The starting design was a 67-residue minibinder that laid its first helix against two helical stretches of a coiled coil domain-containing protein from a Gammaproteobacteria bacterium.

Target: MSNREKHEDTLQAQLDGWNTELENLKEKAKLAEINLQLEYYTLIDELKLELEQANRKLEVLKGSSDEKWEALKTDIKITWDSVEDLIKSITLP

Starting design: HDRLKLQLQSVRARRMLRRIDEADGGSAAARERRARVRAILERAKELLRSDGPTEDDVREVRQMFAD

In silico complex, binder last:
């Protein structure tokens, strides 16, 4: 397995874990009192938006030429850091 | 519900940053607005890391949005 493939697999595994956290938040929203559900859906919508962007960037990275890959890897790290930050802000420790 | 309120304030700041970047990321006014909103986001994140955010914490961040 190439170094590129190993990095892409690591990013995919992180994204999969974050999608699990999104599902956990959706379950928490279902159990919340109705007056709090709108607030939880706001958090869910934001995480969903960021995860959709992260997924699109990973697909672009996977399909990129070797020449473009390093630049795209640098760009995607900004998105990964943003999602990590958001996850820490909106989920329980 | 103070933790949830801070979480929503952090999302509000994130959305504001995204809108500023989409509209015009290069002007001096945009850079100043971005810096102010970034400071709000960082403060909310700091308070969320604490053990049990308070109503005073929520009020602090609300005031930052008003300024």
């Amino acid at each position: 397995m190439s170094n590129r493939e190993k990095h892409e697999d690591t990013l995919q595994a992180q994204l999969d874990g974050w999608n699990t956290e999104l599902e956990n938040l959706k379950e928490k929203a279902k159990l919340a009192e109705i007056n709090l559900q709108l607030e939880y859906y706001t958090l869910i919508d934001e995480l969903k938006l960021e995860l959709e962007q992260a997924n699109r960037k990973l697909e672009v990275l996977k399909g990129s030429s070797d020449e473009k890959w390093e630049a795209l890897k640098t760009d995607i790290k900004i998105t990964w850091d943003s999602v990590e930050d958001l996850i820490k802000s909106i989920t329980l420790p | 519900h103070d933790r949830l309120k801070l979480q929503l304030q952090s999302v509000r700041a994130r959305r504001m940053l995204r809108r500023i970047d989409e509209a015009d990321g290069g002007s001096a006014a945009a850079r100043e607005r971005r810096a102010r909103v970034r400071a709000i986001l960082e403060r909310a994140k700091e308070l969320l890391r604490s053990d049990g955010p308070t109503e005073d914490d929520v009020r602090e961040v609300r005031q930052m949005f008003a300024d």

The binder's His1, Leu4, Gln7 and Leu8 covered a largely nonpolar patch around target Leu36, Tyr40, Leu43 and Ile90. Farther along helix 1, Arg14, Arg15 and Arg18 met the target's acidic Glu46, Glu50 and Asp85, while Lys45 and Leu48 of helix 2 reached target Asp85 and Ser89. All structures and outcomes here were predicted computationally, and none was checked by experiment.

The first step was R3Y in helix 1, and its predicted consequence was a large loss of binding. Arg3 had only grazed target Leu92, and the tyrosine variant could not be placed reliably on the target. So faint a contact did not explain the loss.

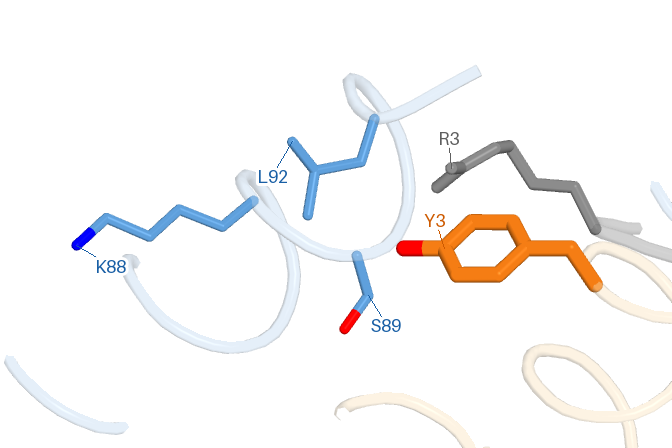
R3Y near target Lys88, Ser89 and Leu92, with the old side chain gray, the new one orange and target residues blue. The close-ups each come from a single predicted structure, whose polar contacts are dashed; a bond that most other predictions lack is treated as absent in the text.

Next came L4Y in helix 1, which was predicted to hurt binding badly. Leu4 had nestled among target Leu36, Glu39 and Tyr40, and no dependable arrangement emerged with tyrosine. A larger, polar-tipped ring may have suited that site poorly.

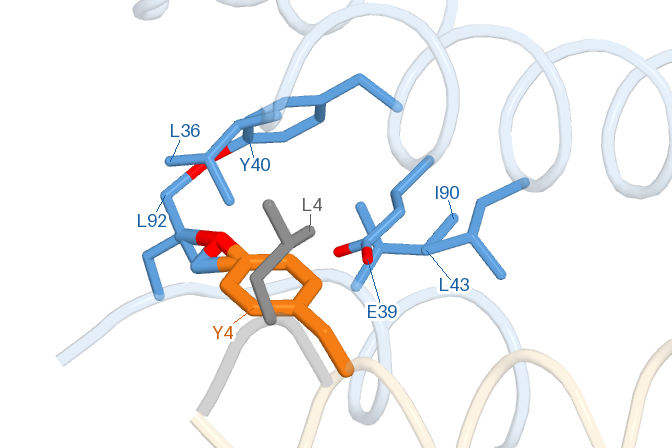
L4Y with target Leu36, Glu39, Tyr40 and Leu43.

For V11R, the computed verdict was strongly unfavorable. Val11, midway along helix 1, had rested against target Glu46. Arginine could in principle pair with that acid, but the variant's placement was uncertain, perhaps because the position needed a compact side chain.

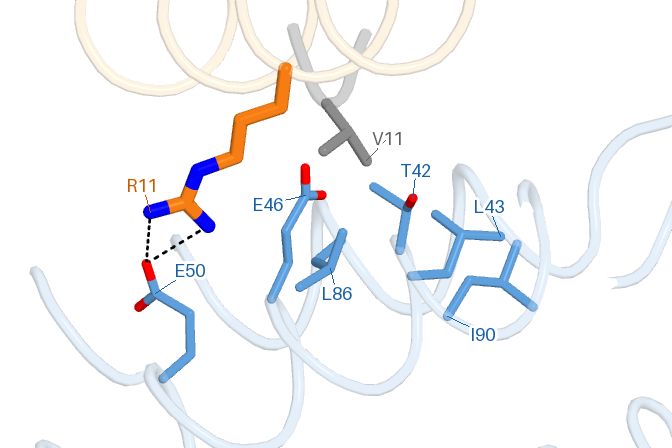
V11R with target Thr42, Leu43, Glu46 and Glu50.

H1Y, in the N-terminal loop, sharply reduced modelled affinity. His1 had leaned on target Leu36, but without a trustworthy structure for the tyrosine complex, the cause remained unclear.

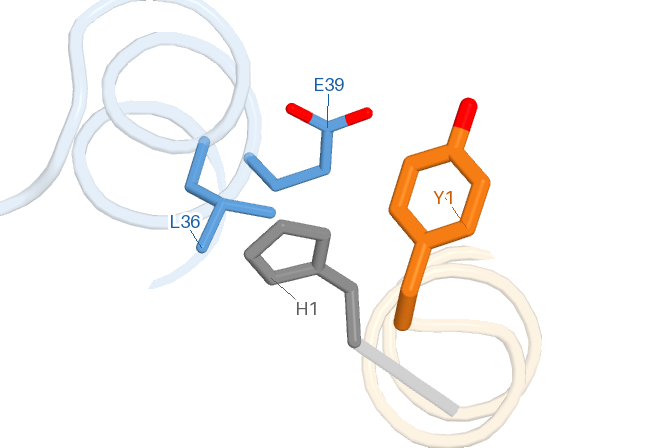
H1Y beside target Leu36 and Glu39.

R18I in helix 1 was estimated to diminish binding greatly. Arg18 had formed a salt bridge with target Glu46, and the variant found no convincing position on the target. Losing a positive charge beside an acidic surface was a plausible cause.

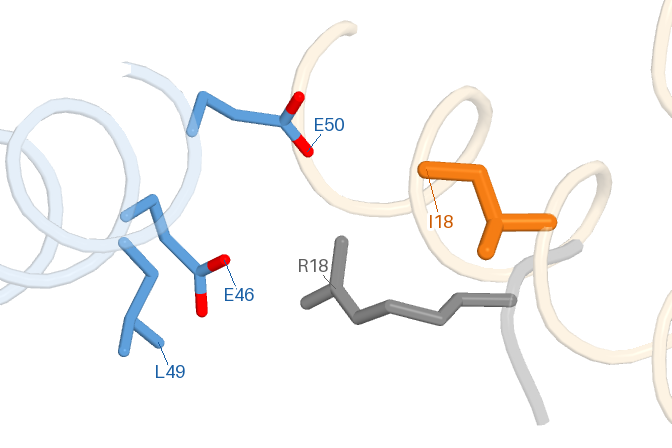
R18I with target Glu46, Leu49 and Glu50.

L8M in helix 1 was a predicted loss for binding, so the starting design remained the incumbent. Leu8 had fitted against target Glu39, Thr42 and Leu43, whereas the methionine complex was too uncertain to read. The longer, more flexible side chain may have fitted less well.

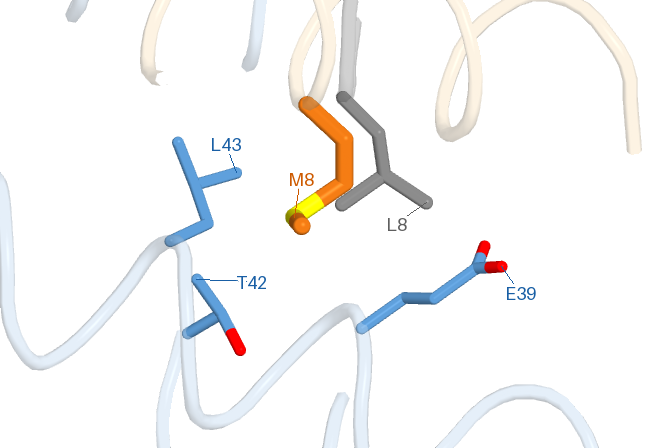
L8M facing target Glu39, Thr42 and Leu43.

The computed consequence of Q7N in helix 1 was a gain in binding, and the variant became the incumbent. Gln7 had touched target Leu43 and Ile90 and hydrogen-bonded to the Ser89 backbone. Asn7 kept Leu43 and that bond, traded contact with Ile90 for Ser89, and added a hydrogen bond to the serine's side chain. Binder Leu4 also reached target Leu43, suggesting that the shorter amide let the helix settle closer.

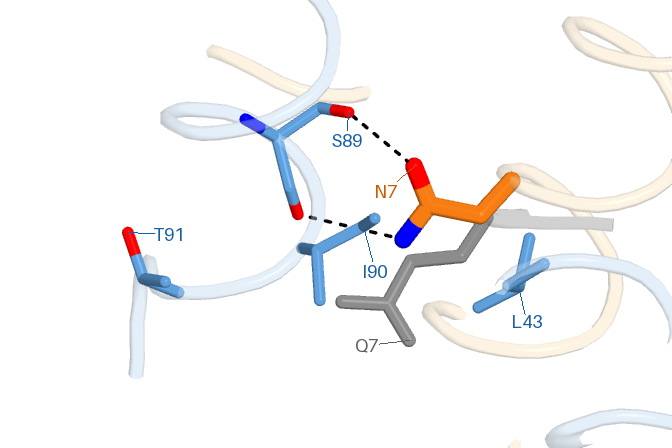
Q7N with target Leu43, Ser89 and Ile90.

The following step, L8V, was predicted to help binding and was carried forward with Asn7. Like leucine, valine met target Glu39, Thr42 and Leu43. Elsewhere, binder Asn7 gained contact with target Ile90, and binder Val11 with target Thr42. Together with the methionine result, this suggested that a smaller residue here allowed its neighbors to approach the target.

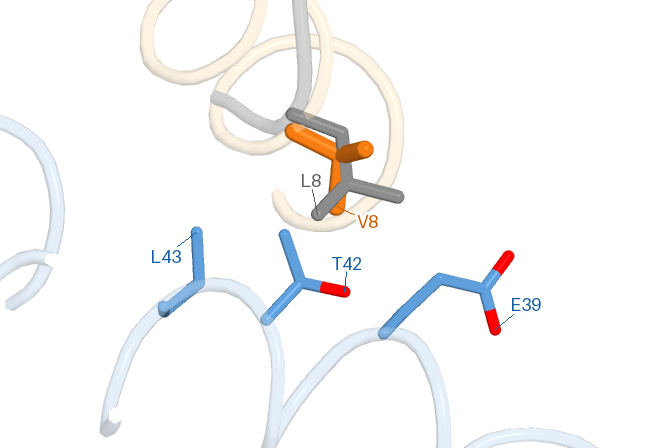
L8V facing target Glu39, Thr42 and Leu43.

When R3Y was tried on this incumbent, the modelled verdict was unfavorable. Arg3 had by now formed a hydrogen bond to the backbone of target Pro93, while Tyr3 merely lay against that proline. Binder Leu48 also lost touch with target Ser89, and either loss could have contributed.

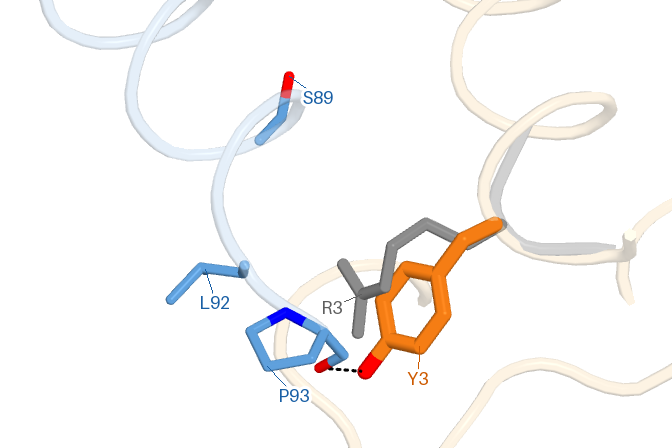
R3Y near target Ser89, Leu92 and Pro93.

N7L and Q9E, both in helix 1, together enhanced predicted affinity and entered the incumbent. Leu7 retained contact with target Leu43, Ser89 and Ile90 but gave up the asparagine's hydrogen bonds, while binder Arg3 picked up one to the Ser89 backbone. Position 9 made no lasting target contact before or after. Leucine, close to asparagine in shape, plausibly suited the nonpolar neighbors, although neither mutation was tested alone.

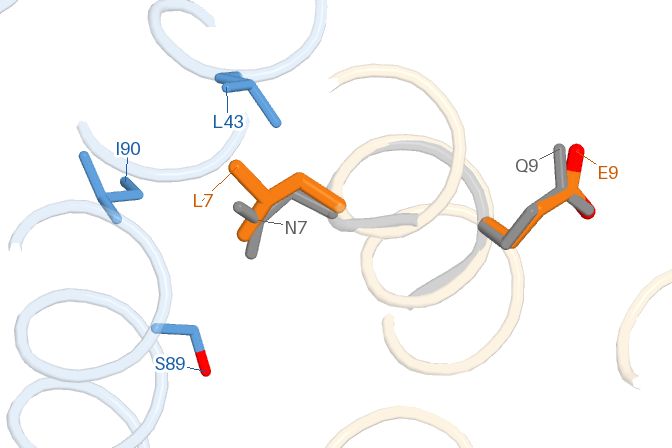
The N7L and Q9E step, with target Leu43, Ser89 and Ile90.

L4Y combined with E46A, in the binder's helix 2, was estimated to weaken binding. Tyr4 preserved the leucine's contacts with target Leu36, Glu39, Tyr40 and Leu43 and added a hydrogen bond to Tyr40. Binder position 46 had no steady partner on the target in either form, so the contacts left the decline unexplained.

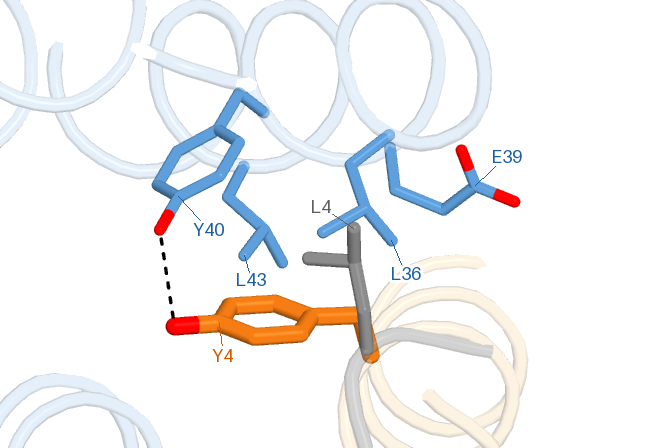
L4Y among target Leu36, Glu39, Tyr40 and Leu43.

L4Y paired with L17I in helix 1 was a computed loss for binding. Tyr4 again hydrogen-bonded to target Tyr40, but this time lost Leu36. Neither leucine nor isoleucine at binder position 17 engaged the target consistently, and this step could not separate the two mutations.

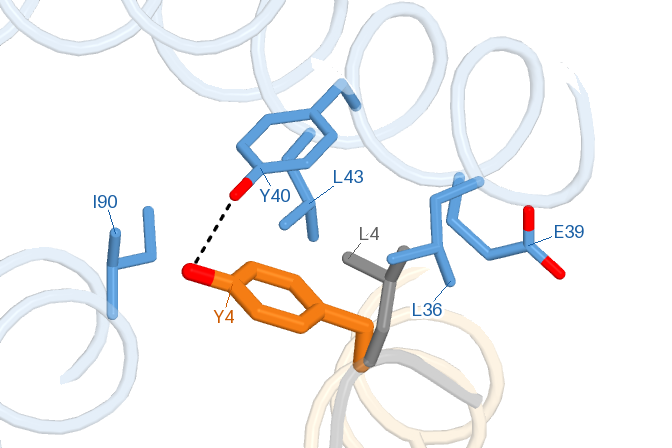
L4Y with target Leu36, Glu39, Tyr40, Leu43 and Ile90.

R3Y, now on the Leu7 incumbent, made little difference to predicted binding and was not kept. Arg3 had hydrogen-bonded to the backbones of target Ser89 and Leu92. Tyr3 held the Ser89 bond and rested against Ser89 and Pro93, which may have offset the missing Leu92 bond. The cost of this mutation thus depended on the surrounding sequence.

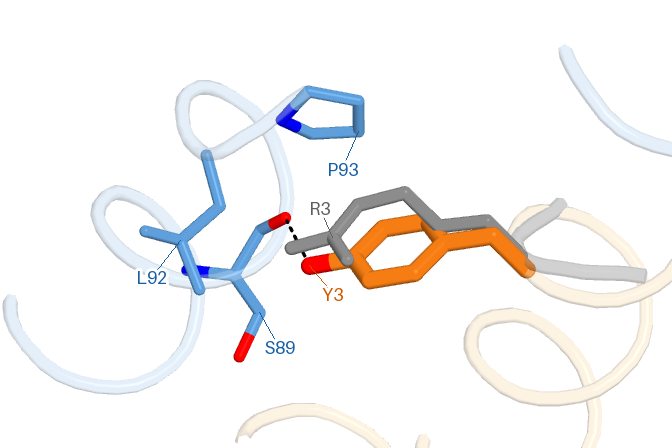
R3Y beside target Ser89, Leu92 and Pro93.

Then came L4Y alone, which was predicted to hurt binding. Compared with Leu4, the tyrosine gained a hydrogen bond to target Tyr40 and lost contact with Leu36. Because the E46A combination had fared worse even with Leu36 retained, a generally poorer fit of the ring seemed likelier than that one lost contact as the cause.

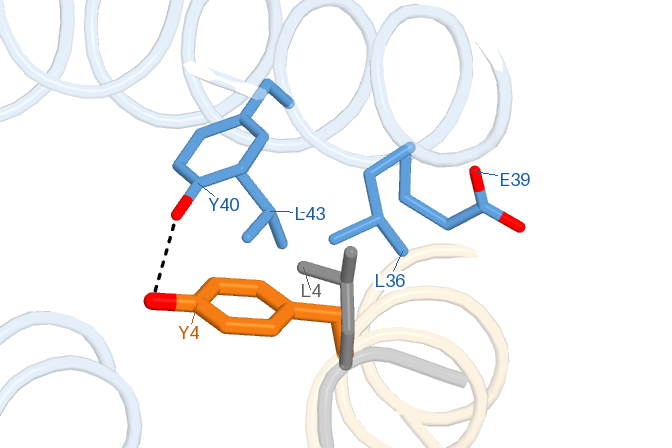
L4Y alongside target Leu36, Glu39, Tyr40 and Leu43.

For the loop mutations H1P and D24G, the computed verdict was roughly neutral, and the incumbent stayed. Pro1 only brushed target Leu36, where His1 had made fuller contact, and binder position 24 had no persistent target contact either way. The histidine's contact therefore appeared dispensable, at least in this pairing.

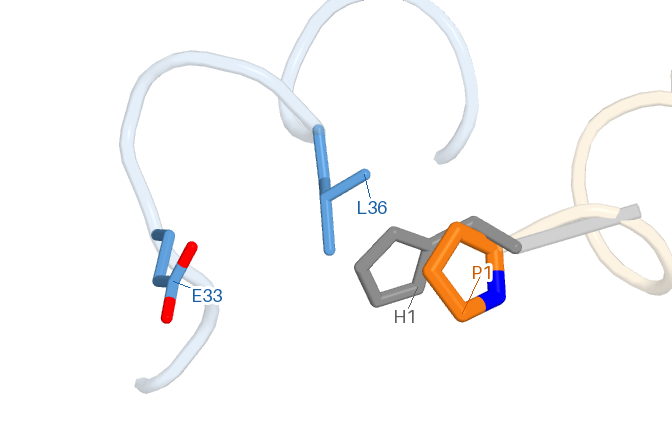
H1P near target Glu33 and Leu36.

R3M with R15Y, both in helix 1, greatly reduced modelled affinity. Neither new side chain held on to the target, so Arg3's hydrogen bonds to the target backbone at Ser89 and Leu92 vanished, as did Arg15's salt bridge to target Glu46. Binder Val11 and Lys45 also lost close packing with target Thr42 and Asp85, respectively. Removing two positive charges probably mattered on this acidic target, but each mutation's share was unknown.

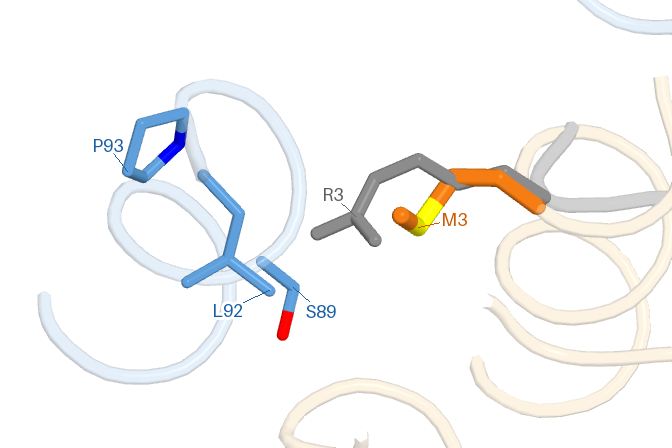
R3M with target Ser89, Leu92 and Pro93.

The best design overall carried Q7L, L8V and Q9E relative to the start. It was predicted to bind far better than the starting design, and its interface was modelled with confidence.

Final design: HDRLKLLVESVRARRMLRRIDEADGGSAAARERRARVRAILERAKELLRSDGPTEDDVREVRQMFAD

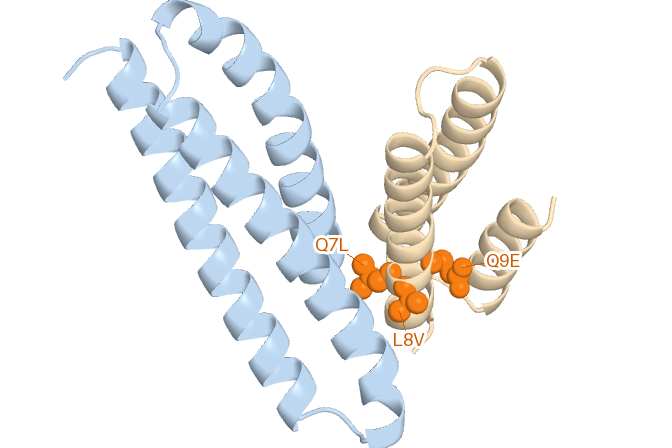
The whole final complex, with the target pale blue, the binder pale orange and the side chains changed by Q7L, L8V and Q9E as orange spheres.

Against this target, the predictions favored a helix with modestly sized aliphatic side chains over the nonpolar patch. That meant binder Leu4 against target Leu36, Tyr40 and Leu43, Leu7 against Leu43 and Ile90, and Val8 and Val11 beside Thr42. At binder position 7, asparagine improved on glutamine, and leucine did better still when accompanied by Glu9.

Beyond that patch, the favored design kept its positive charges: binder Arg14 paired with target Glu50, Arg15 and Arg18 with Glu46, and Lys45 with Asp85, while Arg3 bonded to the backbone near the target's C-terminus. The predictions argued against tyrosine at binder positions 1 and 4, methionine at 8, arginine at 11, and variants that gave up a salt bridge to target Glu46. Tyrosine at position 3 was neutral at best.